Interviewer: The target is pyridoxine/pyridoxamine 5'-phosphate oxidase from Jannaschia sp.: MSERSGIFAGDDPFVLARAWLAEAEASEPNDPNAIALSTVDADGLPNARMVLLKEIESHGAGQGGFVFYTNYGSAKGQEIAQAGKAAFVCHWKSLHRQIRVRGLTETEDGPQADAYYASRSLKSRLGAWASDQSKPLSSRGALMADVARVTAEQGTNPKRPPFWGGVRITPLEIEFWADGAFRLHDRFQWRRGSVDDPWEVQRLNP

The starting minibinder is: NDEEEREAREEMSIILLRGMADKVRRLMRLGEKDEDGEMSDEDLALAERLFEELYSLFDEYEANADDN

Folding the sequences together gives this model.
């Protein structure tokens, strides 16, 4: 049985993750919600890139999810659809903390995704239509013309593209890590066998 | 005066939309030139300027729509 106090206290890992992110928003110079997202392709080869985490959902009773938005046709979108799982690490250098998540994925392409899309700037909303990351670009001129064409086609109140939306990671593992005195880092792993199982929490070796 | 503010915002919105339409048409014509391999250095510089202006118009349009 591990005792947890201070920054590790609480019975809900999503509430805890939100609290750590809120602290990071006050101390990180920019993008406190940046995460290194890890995926695997059909052959099992790992891939990774930075994305921005947009929501930490908490539904009570230890249920929730981590949501980011992407072009579903991108390499990450295709890999996630094929594998049905992903992981990420969020590192806050200013706080000497990390959160690591491993979990199952699902699309978020309903009203929540529509609301998020609508909240973004016009540039971002039109950019989502123009951001066919799977399509090669021949030049900067072609890129600028594509944005112009999308603007003419979609207008100033575009609807969310069907190929752009959210991905929810529902974790099976969440690890909270903090730098400790004398390099004895504190690590607490929340783990469950399925998304319907209760969490088990244990302290890990530094 | 709420009515005067609303009418001014509507008039500005029309001006901004017309500006956007102008930039879009001109950028699309330059894109056709680019596809034909006929884009000069001057054409590219113009396209970059028009693109910057279009993005600025997006910001102005949103700021005008968001004011209460």
């Amino acid at each position: 049985m591990s005792e947890r106090s201070g920054i590790f206290a609480g019975d809900d890992p999503f509430v805890l993750a939100r609290a750590w992110l809120a602290e990071a928003e006050a101390s990180e110079p920019n993008d406190p919600n940046a995460i290194a997202l890890s995926t695997v392709d059909a052959d099992g080869l790992p891939n990774a890139r930075m994305v921005l985490l947009k929501e930490i959902e908490s539904h009570g009773a230890g249920q929730g999810g981590f949501v980011f938005y992407t072009n579903y046709g991108s390499a990450k979108g295709q890999e996630i659809a094929q594998a049905g799982k992903a992981a990420f690490v969020c590192h806050w250098k200013s706080l000497h903390r990390q959160i690591r998540v491993r979990g199952l994925t699902e699309t978020e392409d309903g009203p929540q995704a529509d609301a998020y899309y609508a909240s973004r700037s016009l540039k971002s909303r039109l950019g989502a239509w123009a951001s066919d990351q799977s399509k090669p670009l021949s030049s900067r001129g072609a890129l600028m013309a594509d944005v112009a064409r999308v603007t003419a086609e979609q207008g100033t109140n575009p609807k969310r593209p069907p190929f752009w939306g959210g991905v929810r990671i529902t974790p099976l593992e969440i690890e909270f890590w903090a730098d400790g005195a004398f390099r004895l880092h504190d690590r607490f792993q929340w783990r469950r066998g399925s998304v319907d199982d209760p969490w088990e929490v244990q302290r890990l070796n530094p | 005066n709420d009515e005067e503010e609303r009418e001014a915002r509507e008039e500005m919105s029309i001006i901004l939309l017309r500006g956007m339409a102008d930039k879009v048409r001109r950028l699309m014509r330059l894109g056709e030139k680019d596809e034909d391999g006929e884009m000069s250095d001057e054409d590219l510089a113009l396209a970059e300027r028009l693109f910057e202006e279009l993005y600025s118009l997006f910001d102005e349009y949103e700021a005008n729509a968001d004011d209460n």

Designer: All structures and binding changes here are computed, not measured.

Interviewer: Where does the binder with Leu27Ala and Ala47Leu stand relative to the start, our first reference?

Designer: Far behind in predicted binding. Binder Leu27 rests on target Ala148, and Ala47 grazes target Met144. The variant has no reliable placement, so lost hydrophobic packing at 27 is only a possible cause.

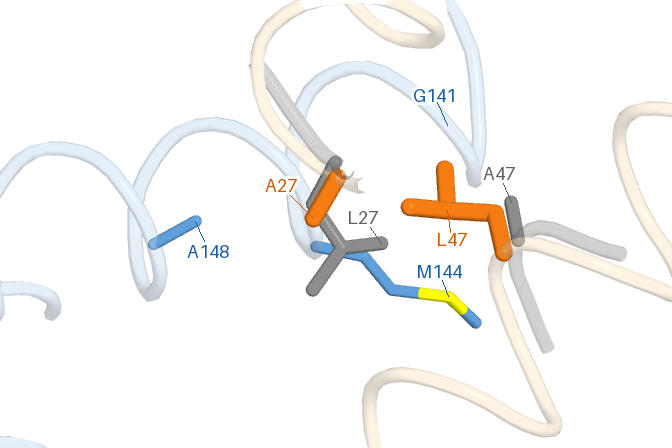
Leu27Ala and Ala47Leu near target Gly141, Met144 and Ala148, with old side chains gray, new ones orange and target residues blue. The close-ups each come from a single predicted structure, whose polar contacts are dashed; the text goes by what most predictions agree on, which may be fewer bonds.

Interviewer: Is the Tyr61Trp and Glu62Asp design a stronger or weaker binder?

Designer: Stronger, as predicted, and it becomes the reference. Trp61 gives up tyrosine's hydrogen bond to target Thr156 but packs against both Thr156 and Leu122, while binder Met20 also reaches Thr156. Asp62 keeps the hydrogen bond to target Leu122's backbone, without the Arg125 salt bridge here. Broader nonpolar contact may outweigh those losses.

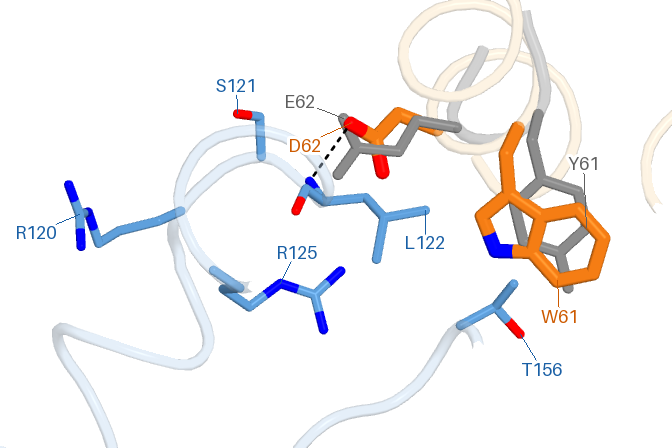
Tyr61Trp and Glu62Asp near target Leu122, Arg125 and Thr156.

Interviewer: Characterise the outcome of Leu54Tyr with Phe58Trp.

Designer: Severely impaired binding is predicted, with no dependable arrangement. Binder Phe58 nestles among target Leu122, Lys123, Leu126 and Thr151, and Leu54 skims that threonine. Bulkier residues may crowd this spot.

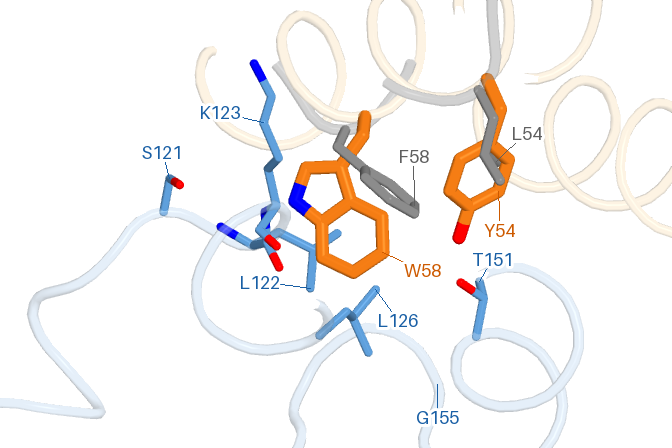
Leu54Tyr and Phe58Trp, overlaid on the earlier pose, near target Leu122, Leu126 and Thr151.

Interviewer: Rate Asp34Met, Phe58Trp and Asp59Glu together.

Designer: Very harmful, the prediction suggests. Binder Asp34 hydrogen-bonds to target Ser139, Asp59 pairs with target Lys123, and Phe58 is again enlarged. With the variant's position uncertain, contacts cannot single out a cause.

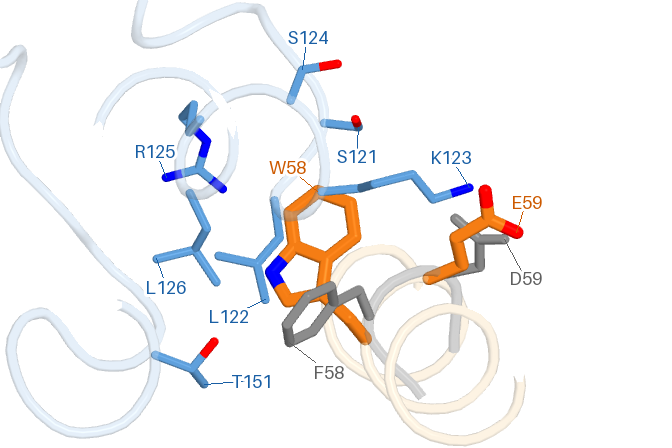
Phe58Trp and Asp59Glu, overlaid on the earlier pose, near target Lys123 and Leu126.

Interviewer: Are Met28Leu, Asp34Glu and Phe51Leu an improvement or a regression?

Designer: A predicted improvement, and all three carry forward. On the binder's first helix, Leu28 touches target Arg149 as well as Ala148, and the longer Glu34 keeps the hydrogen bond to target Ser139 while reaching Gly141. On the second, Leu51 covers target Met144 and Val147 as phenylalanine does, so a ring seems unnecessary. Binder Tyr55 gains target Val147, while binder Asp59 loses its salt bridge.

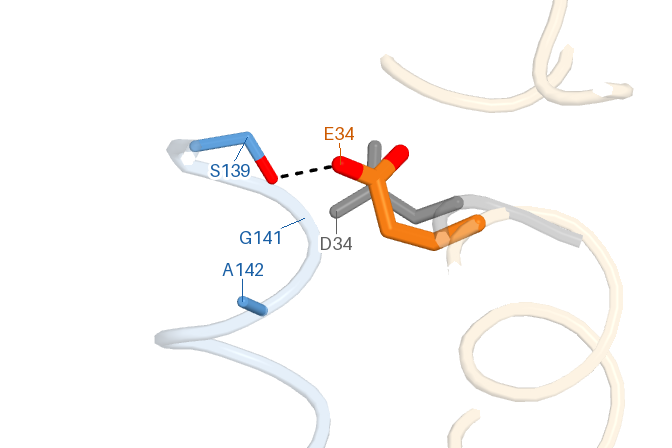
Asp34Glu near target Ser139, Gly141 and Ala142.

Interviewer: Would adopting Glu34His, Trp61Tyr and Asp62Ser improve our binder?

Designer: No, a large predicted setback. His34 still bonds to target Ser139 and adds Ala142, but Tyr61 loses target Leu122. Ser62 forfeits aspartate's backbone hydrogen bond and its salt bridge to target Arg125, which this reference does show. Those losses plausibly dominate.

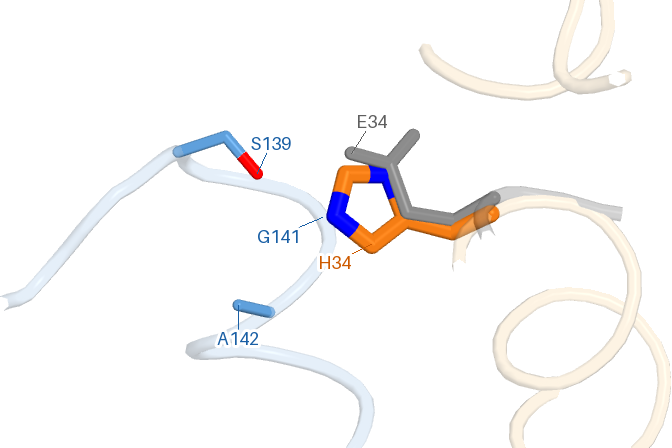
Glu34His near target Ser139, Gly141 and Ala142.

Interviewer: Where does the Leu28Ala, Leu44Phe and Asp62Ser design stand?

Designer: Far behind the reference as modelled, without a trustworthy placement. It trims binder Leu28, which lies against target Ala148 and Arg149, removes the charge at 62, and enlarges Leu44 at the interface's edge. Any could contribute.

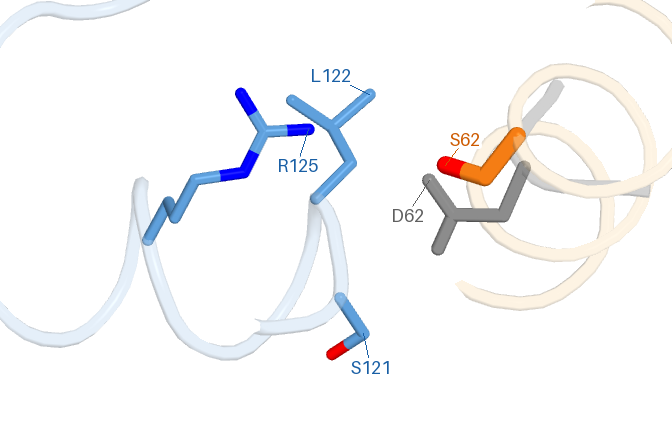
Asp62Ser, overlaid on the earlier pose, near target Ser121, Leu122 and Arg125.

Interviewer: Do Ile14Arg, Glu35Asp and Ala47Met make binding stronger or weaker?

Designer: Stronger, by prediction, giving a new reference. Where binder Ala47 meets only target Met144, the long, flexible methionine spreads across Gly141, Met144 and Ala145. Neither Arg14 nor Asp35 touches the target consistently, so Met47 is the likeliest explanation, though it is not tested alone.

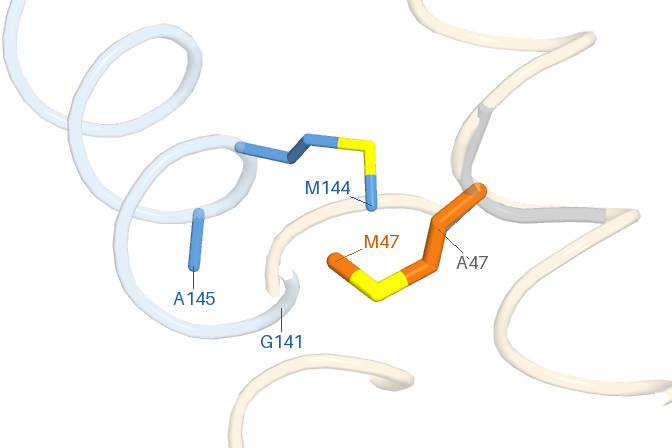
Ala47Met near target Gly141, Met144 and Ala145.

Interviewer: Characterise the effect of Leu17Tyr, Glu34Phe and Leu51Pro.

Designer: Greatly impaired predicted binding. Phe34 loses target Ser139 and Gly141, and Pro51 loses target Met144 and Val147. Proline may distort the second helix, since binder Met47 and Glu48 also shed contacts. Tyr17 settling against target Thr156 does not compensate.

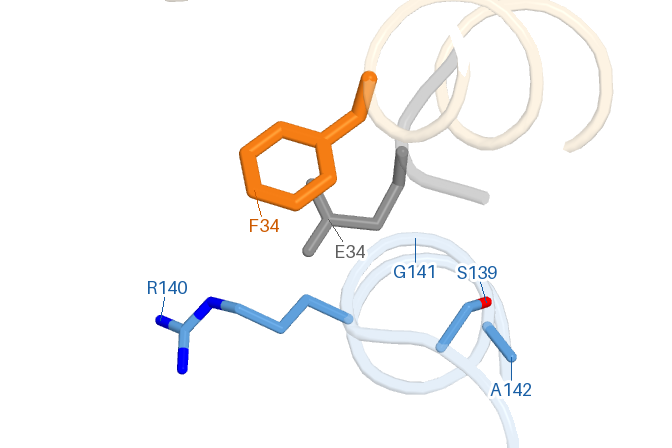
Glu34Phe near target Ser139 and Gly141.

Interviewer: How do you rate Val24Ile, Leu28Ala and Glu48His?

Designer: Most likely very harmful to binding, as computed. Ile24 adds target Ala152, but Ala28 no longer reaches target Ala148 or Arg149. His48 stays against target Met144 yet lacks the negative charge that pairs glutamate with target Arg140.

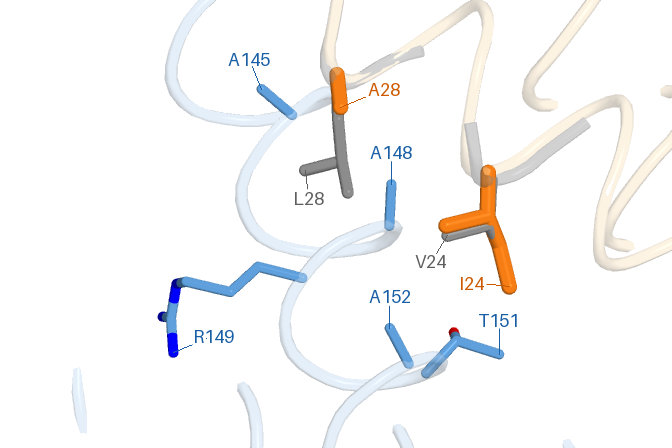
Val24Ile and Leu28Ala near target Ala148, Arg149 and Ala152.

Interviewer: Is combining Leu44Phe, Phe58Gly and Trp61Tyr an improvement or a regression?

Designer: A large predicted regression, with no convincing bound arrangement. Glycine removes the ring lying among target Leu122, Lys123, Leu126 and Thr151, and may loosen the binder's helix. Added bulk at 44 and a smaller ring at 61 could also matter.

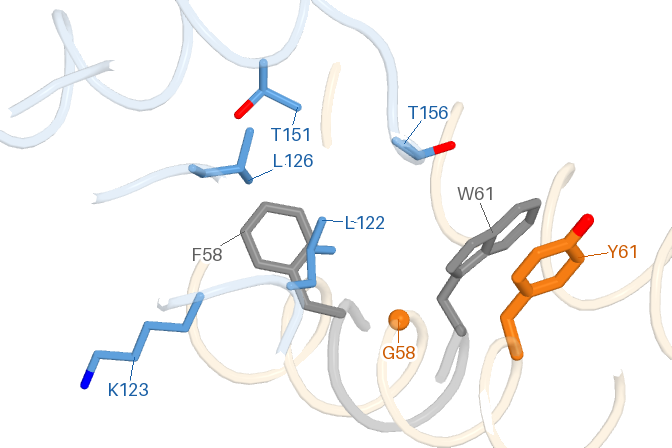
Phe58Gly and Trp61Tyr near target Leu122, Leu126 and Thr156.

Interviewer: Would switching to Val24Ile, Glu48Thr and Trp61Ala help?

Designer: No, a major setback is expected. Ile24 again gains target Ala152, but Thr48 loses the salt bridge to target Arg140, and Ala61 leaves target Thr156 and scarcely meets Leu122. The losses apparently outweigh the gain.

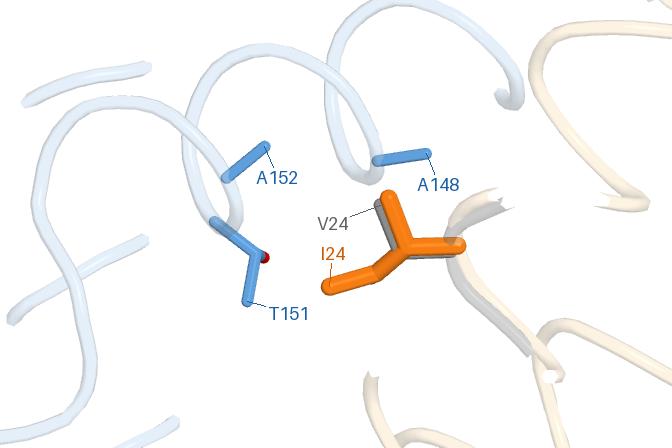
Val24Ile near target Ala148, Thr151 and Ala152.

Interviewer: Where do Leu27Met, Leu44Phe and Tyr55Arg leave us?

Designer: Far behind the reference in predicted binding. Binder Leu27 contacts target Ala148, Leu44 is peripheral, and Tyr55 lies against target Lys123 and Val147. Arginine might repel that lysine, but the variant cannot be placed well enough to tell.

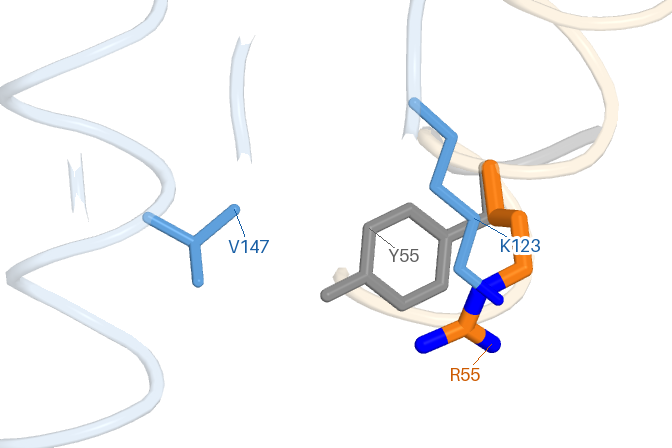
Tyr55Arg, overlaid on the earlier pose, near target Lys123 and Val147.

Interviewer: Is binding stronger or weaker with Glu34Lys and Phe58Glu?

Designer: Much weaker, as modelled, and the new contacts are uncertain. Glu58 would put a charge into phenylalanine's largely nonpolar site, while Lys34 reverses the charge beside target Ser139.

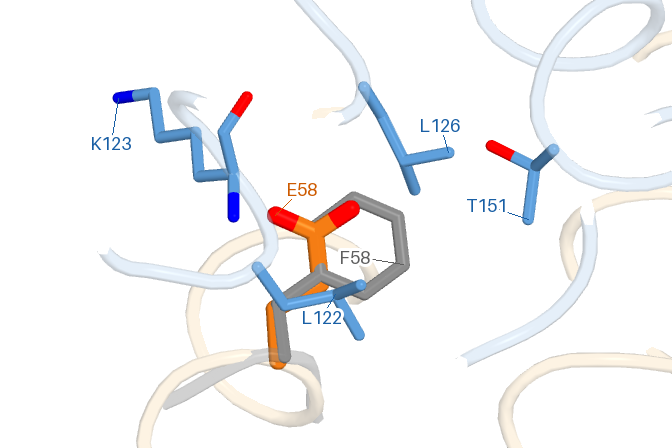
Phe58Glu, overlaid on the earlier pose, near target Leu122, Lys123 and Leu126.

Interviewer: Characterise the outcome of Val24Met, Leu44His and Met47Ala.

Designer: Sharply impaired binding is predicted. Met24 merely retains target Ala148 and Thr151, and His44 loses leucine's faint contacts. Ala47 abandons target Gly141 and Ala145 and only brushes Met144, consistent with methionine being useful there.

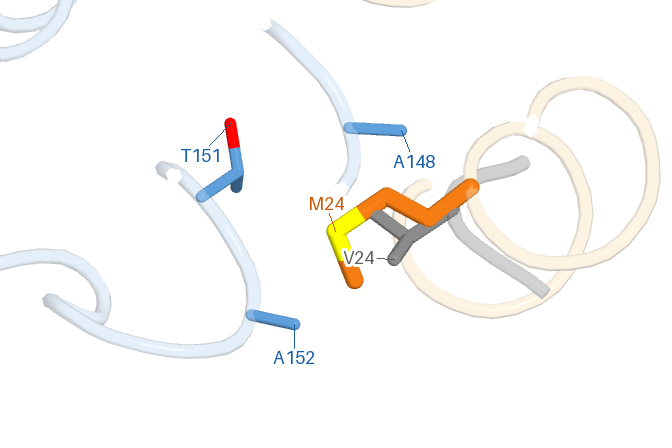
Val24Met near target Ala148, Thr151 and Ala152.

Interviewer: Which design is best overall?

Designer: The one carrying Ile14Arg, Met28Leu, Asp34Glu, Glu35Asp, Ala47Met, Phe51Leu, Tyr61Trp and Glu62Asp. It has a confidently modelled interface and is predicted to bind far better than the start: NDEEEREAREEMSRILLRGMADKVRRLLRLGEKEDDGEMSDEDLALMERLLEELYSLFDEWDANADDN

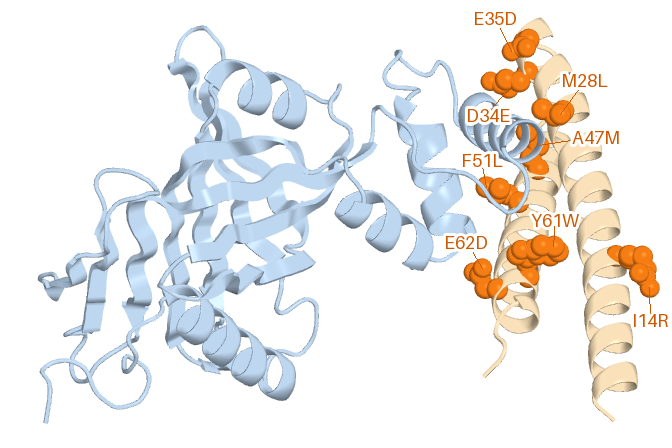
The final complex, with the target pale blue, the binder pale orange and mutated side chains as orange spheres.

Interviewer: What does this target want from a binder?

Designer: The predictions favor nonpolar side chains along the target helix from Gly141 to Thr151, supplied by binder Val24, Leu27, Leu28, Met47 and Leu51. They also favor aromatic binder residues Tyr55, Phe58 and Trp61 around target Leu122, Lys123, Leu126 and Thr156. Acidic binder residues provide the polar links: Glu34 to target Ser139, Glu48 to target Arg140, and Asp62 to target Arg125 and Leu122's backbone.

They disfavor designs that replace binder Phe58, cut packing residues to alanine, remove those acids, or introduce Phe44, Pro51 or Arg55. Because the mutations always come in groups, each preference remains an inference.